Researcher: The target is a carboxylesterase from Pseudomonadota.

Target sequence: MLEKITLEPQALATASIIWLHGLGADGHDFVPIAEELGLLQVRYIFPHAPVRPISLNNGYPMRGWYDIFGLGLDSQQDEAGIRAMQSEIETLVQDEIARGIPAERILLAGFSQGGAMALQTALRYPHKLAGVLALSTYLPLKPTLATEKHAANQATPIFMAHGTDDSVILPATAAISRDVLRDNGYALEWHTYDMPHSVCAEEIDDIRQFLQRVLS

Starting nanobody sequence: EVQLVESGGGLVQPGGSLRLSCAASGFPFRFSYMSWVRQAPGKGLEWVAVIGPSDSRIDYVDSVKGRFTISRDNAKKSLYLQMNSLRAEDTAVYYCARTDFGAMARSVEGIDVRGQGTLVTVSS

Modeller: All structures and changes in binding discussed here are predicted, not measured.

Researcher: Numbering each chain sequentially, what does F to T at position 101, in the nanobody's CDR3, do?

Modeller: The variant is predicted to bind worse, so the starting design remains the incumbent, the best so far. F101 rests against the target's D29, F30, F111 and S198 and makes a backbone-to-backbone hydrogen bond with target H197. With threonine, no reliable bound arrangement emerges. A small polar side chain probably cannot fill this partly aromatic pocket.

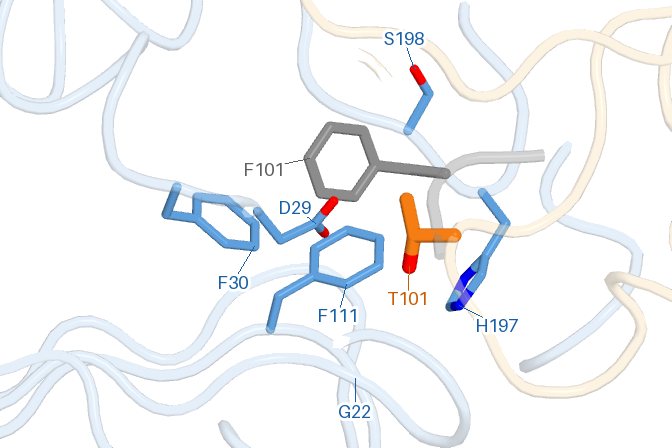
F to T at position 101, with the old side chain gray, the new one orange and target residues, including F30, F111 and H197, blue. Here and below, any dashes link polar atoms that lie close in one sampled model; some don't hold up in repeat predictions, and the text doesn't count them.

Researcher: And R to Q at position 106, also in CDR3?

Modeller: Predicted binding is about the same, and the incumbent stays. R106 only grazes the target's Y60, and glutamine has no consistent partner, so the positive charge seems to contribute little.

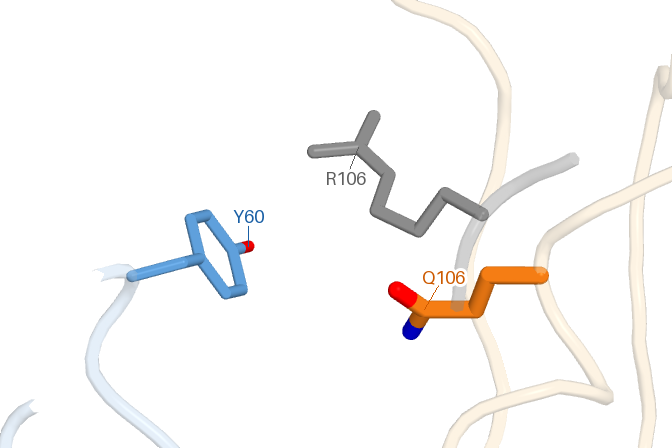
R to Q at position 106, with target Y60.

Researcher: What about S to A at position 56, in CDR2?

Modeller: That mutation is predicted to be harmful. S56 lies against the target's H28, whereas the alanine variant cannot be placed with confidence. Alanine lacks only the hydroxyl, which suggests that a polar group matters beside this histidine.

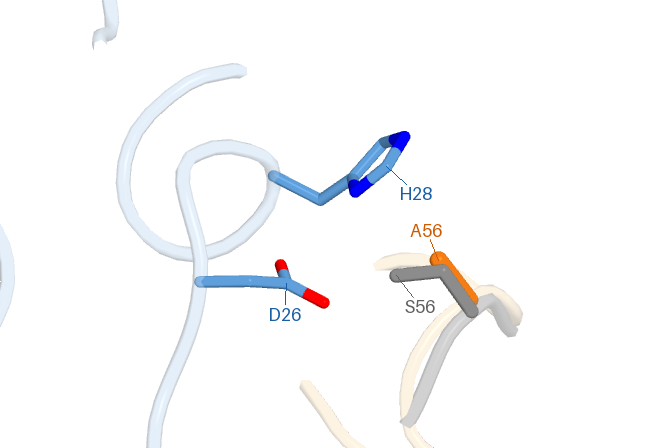
S to A at position 56, with target D26 and H28.

Researcher: In CDR1, how does R to I at position 30 fare?

Modeller: It comes out behind in the prediction. R30 forms a salt bridge with the target's E36, which a nonpolar isoleucine cannot do. The variant's placement is uncertain, but losing that charge pair is a likely cause.

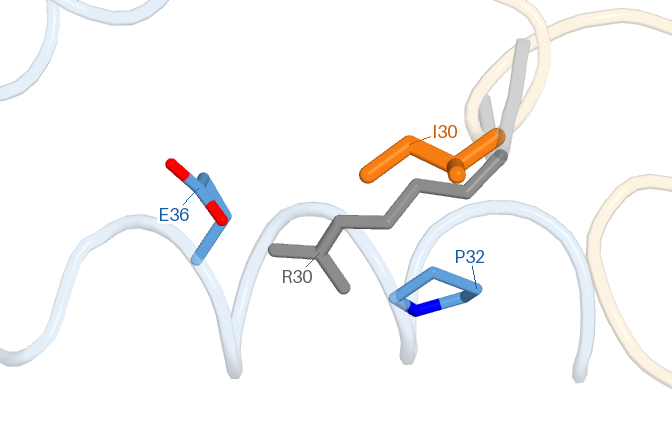
R to I at position 30, with target P32 and E36.

Researcher: What happens with P to S at position 28, in the same loop?

Modeller: Predicted affinity is higher, and this variant becomes the incumbent. Proline leans on the target's C200, while serine makes a hydrogen bond to the backbone of target A201. Proline has no hydrogen bond donor and no polar side chain, so the new bond plausibly explains the gain, though a less constrained loop might also help.

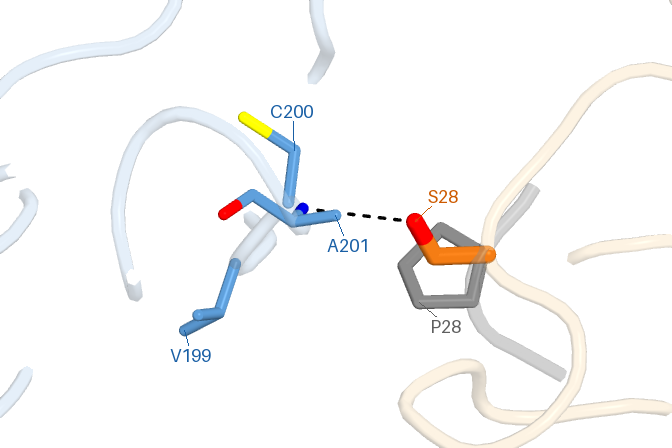
P to S at position 28, with target V199, C200 and A201.

Researcher: With S28 in place, what about R to H at position 57, in CDR2?

Modeller: It is predicted to bind far worse. R57 hydrogen bonds to the backbone of the target's G24, and with histidine the complex has no dependable geometry. Histidine is shorter and mostly neutral, so it probably lacks both the reach for that bond and the charge to complement the target's nearby D26 and D29.

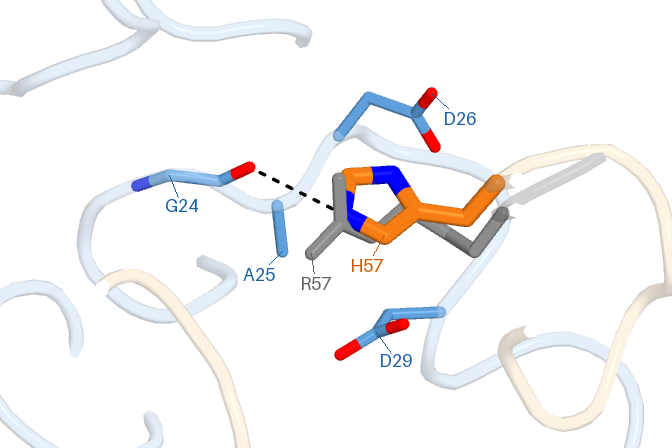
R to H at position 57, with target G24, A25, D26 and D29.

Researcher: Back in CDR3, what does F to L at position 101 give?

Modeller: A poorer predicted binder. In the incumbent, F101 meets the target's F30, F111, S198 and V199 and bonds to the H197 backbone. Leucine merely brushes target V168 in a shifted pose. The binder's D100 gains hydrogen bonds to target S167 but approaches the like-charged D166. Binder R57 loses its bond to target G24, and binder D112 leaves target P196. Hydrophobicity alone seems insufficient to seat the loop.

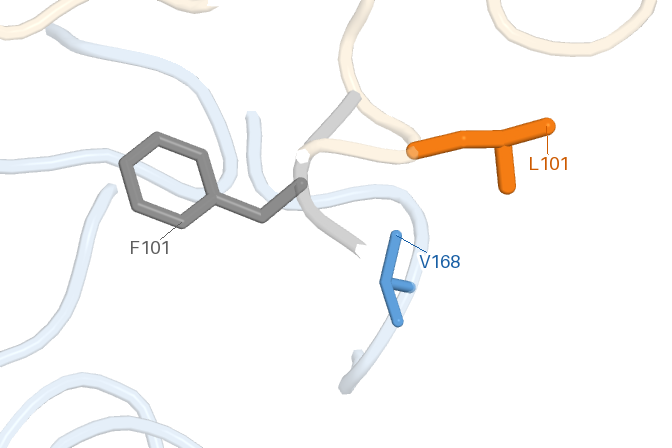
F to L at position 101, with the old binder laid onto the new pose and target V168 drawn.

Researcher: And F to L at position 31, in CDR1?

Modeller: Predicted affinity is lower. F31 covers I33, E36 and I204, all on target helices, while leucine only skims I33 and I204. The smaller side chain probably spans this largely nonpolar patch less well than a ring.

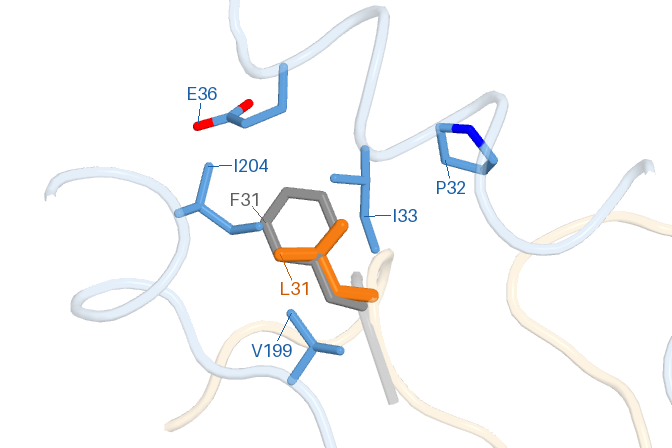
F to L at position 31, with target I33, E36 and I204.

Researcher: What about F to Y at position 31?

Modeller: That is predicted to be harmless but no advance, so the incumbent keeps F31. Tyrosine holds on to the target's I33 and I204, though not E36, and the binder's R98 gains contact with target P196. Taken with leucine, this suggests that the ring matters and an added hydroxyl is tolerated.

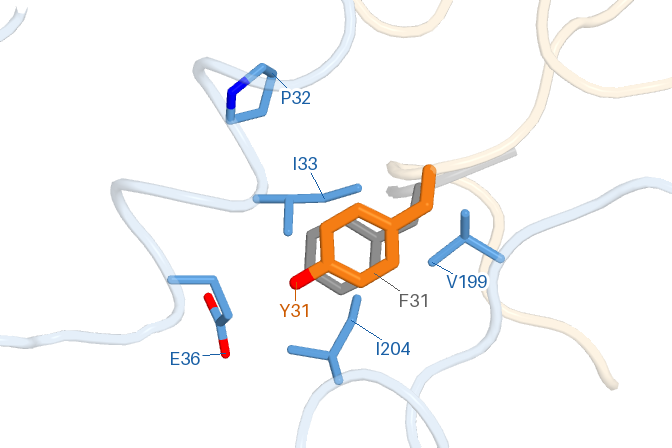
F to Y at position 31, with target I33, E36 and I204.

Researcher: Further along CDR1, how does Y to R at position 33 do?

Modeller: It comes out far behind in the prediction. Y33 both presses against the target's D29 and hydrogen bonds to it. Arginine might look like a natural partner for aspartate, but the variant settles into no trustworthy pose. Opposite charge apparently cannot replace the shape and hydroxyl of tyrosine.

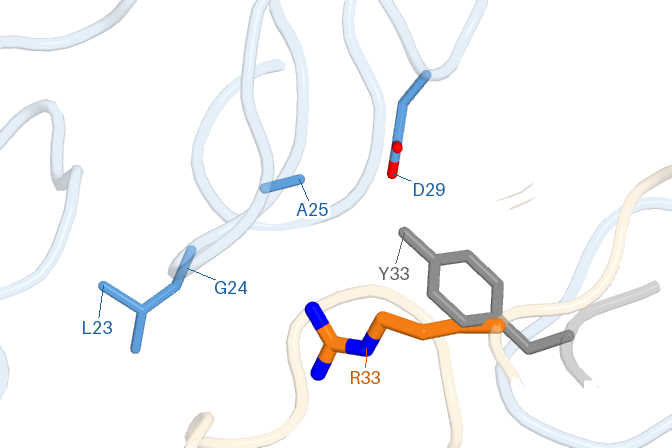
Y to R at position 33, with target L23, G24, A25 and D29.

Researcher: What does D to S at position 112, in CDR3, do?

Modeller: The mutation is predicted to be helpful and joins S28 in the incumbent. Both aspartate and serine touch the target's P196. The new contacts lie elsewhere: binder R98 also reaches P196, and binder S54 meets target P32. A smaller, uncharged residue may let the loops settle closer, although the R98 contact also appears with Y31, without a gain.

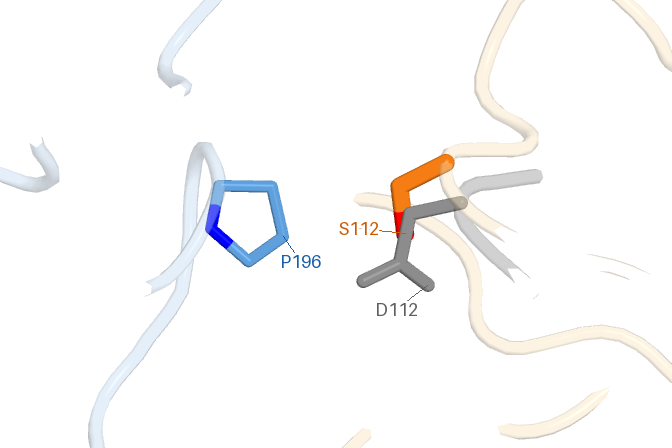
D to S at position 112, with target P196.

Researcher: And F to W at position 101?

Modeller: This variant is predicted to bind better and becomes the incumbent. Tryptophan keeps the contacts with the target's D29, F30, F111, S198 and V199, along with the backbone bond to H197. It also reaches target I33 and hydrogen bonds to S198, while binder P53 comes against target P32. The larger ring system probably fills the pocket more completely.

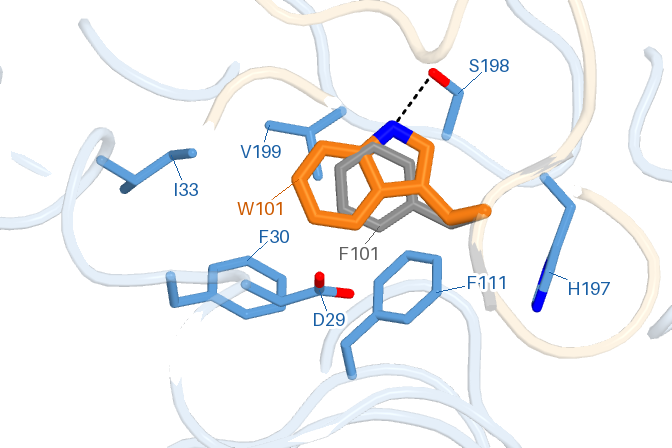
F to W at position 101, with target F30, I33, F111, H197 and S198.

Researcher: What about Y to W at position 33?

Modeller: Predicted affinity is far lower. Tryptophan lies against the target's A25 and D29 but lacks tyrosine's hydrogen bond to D29. The binder's W101 picks up a bond to that aspartate, yet its S28, P53 and R57 lose contact with target C200, P32 and A25, respectively. The extra bulk may push the surrounding interface out of alignment.

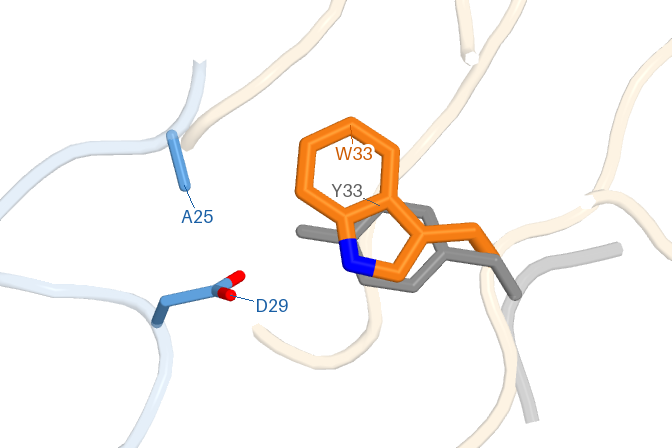
Y to W at position 33, with target A25 and D29.

Researcher: How does W to G at position 101 compare with the incumbent?

Modeller: It is a much poorer predicted binder. Tryptophan's pocket contacts and hydrogen bonds give way to faint contact with the target's L23 and G24. Binder P53 and D100 also part from target P32 and H197, and binder R57 loses a salt bridge with target D29. Removing the side chain presumably empties the pocket and loosens the contacts around it.

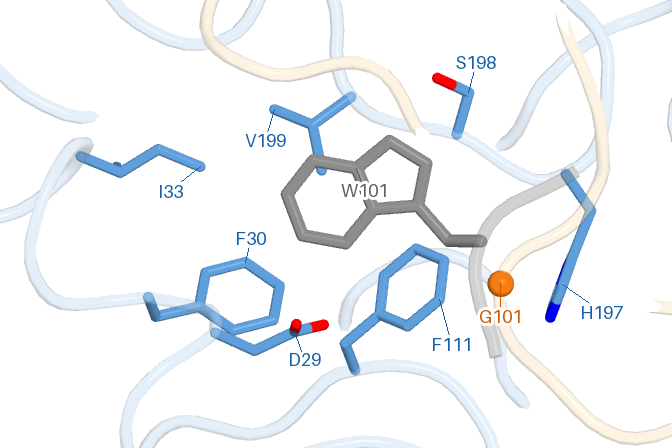
W to G at position 101, with target F30, I33, F111, H197 and S198.

Researcher: Next door, what happens with D to Y at position 100?

Modeller: It is predicted to be very harmful. D100 sits against the target's H197; tyrosine keeps that contact, adds V168 and P196, and hydrogen bonds to S167. However, binder W101 trades its bond to target S198 for one to D29, binder A103 loses its backbone bond with target L23, and binder R57 leaves target A25. The local gains seem to come at the cost of the loop's overall fit.

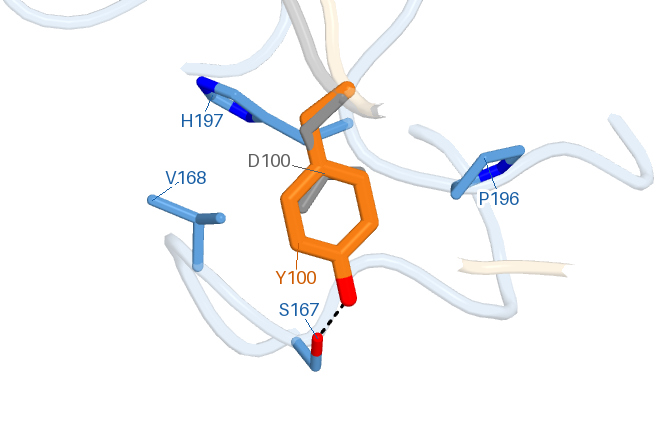
D to Y at position 100, with target S167, V168, P196 and H197.

Researcher: And S to G at position 28?

Modeller: The variant is predicted to bind worse. In the incumbent, S28 touches the target's C200 and bonds to the A201 backbone, whereas glycine makes no lasting contact. Binder R30 gains a bond to the backbone of target P32, but binder P53 leaves that proline, and the binder loses its R57 salt bridge to D29 and its W101 bond to S198. Glycine probably removes a tether and makes CDR1 more mobile.

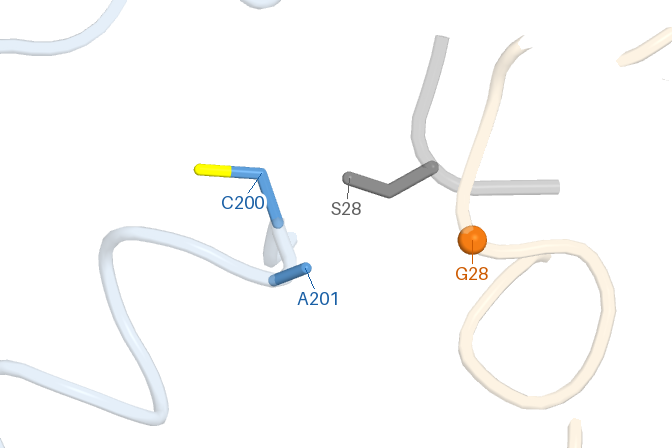
S to G at position 28, with target C200 and A201.

Researcher: What does G to A at position 102, in CDR3, do?

Modeller: It comes out behind in the prediction. G102 just brushes the target's L23, while alanine presses on G24 and A25. Binder D100 gains target P196, and W101 gains target L71 and V168. In CDR1, though, S28 loses target C200 and A201, and F31 loses target E36. The added methyl may shift the nanobody, favoring CDR3 at CDR1's expense.

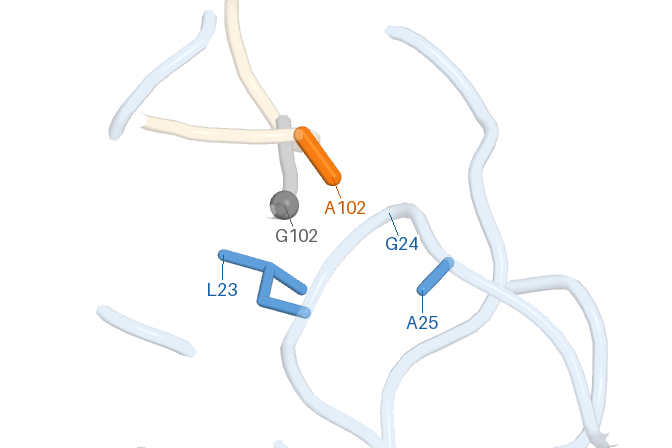
G to A at position 102, with target L23, G24 and A25.

Researcher: Which design is best overall?

Modeller: The one combining P to S at position 28, D to S at position 112 and F to W at position 101. It is predicted to bind far better than the start, with moderate confidence in the modelled interface.

Final sequence: EVQLVESGGGLVQPGGSLRLSCAASGFSFRFSYMSWVRQAPGKGLEWVAVIGPSDSRIDYVDSVKGRFTISRDNAKKSLYLQMNSLRAEDTAVYYCARTDWGAMARSVEGISVRGQGTLVTVSS

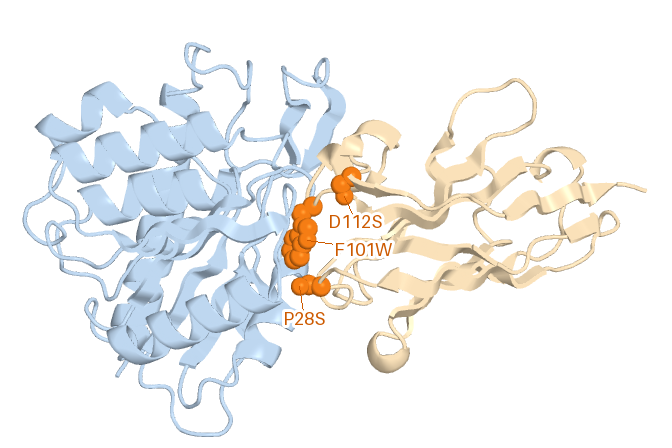
The whole final complex, with the target pale blue, the binder pale orange and the side chains that differ from the start as orange spheres.

Researcher: What does this target want from a binder?

Modeller: The predictions favor a large aromatic at binder position 101, in the pocket lined by the target's F30, I33, F111, S198 and V199. Tryptophan leads phenylalanine, while leucine, threonine and glycine all fall short. They also favor phenylalanine or tyrosine at 31, over target I33 and I204, and tyrosine at 33, bonded to target D29.

Around those rings, the predictions favor arginines facing acidic residues: in the final model, binder R30 pairs with target E36, and binder R57 with target D26 and D29. Small, polar serines suit position 28 beside the target's A201 backbone, 56 beside its H28 and 112 beside its P196. Position 106 accepts arginine or glutamine.

The changes to avoid are shrinking the aromatics at 31 and 101, replacing Y33 with arginine or tryptophan, removing the charges at 30 and 57 or the hydroxyls at 28 and 56, and adding bulk at D100 or G102. In these predictions, extra contact at one position tends to help only when the rest of the interface stays in place.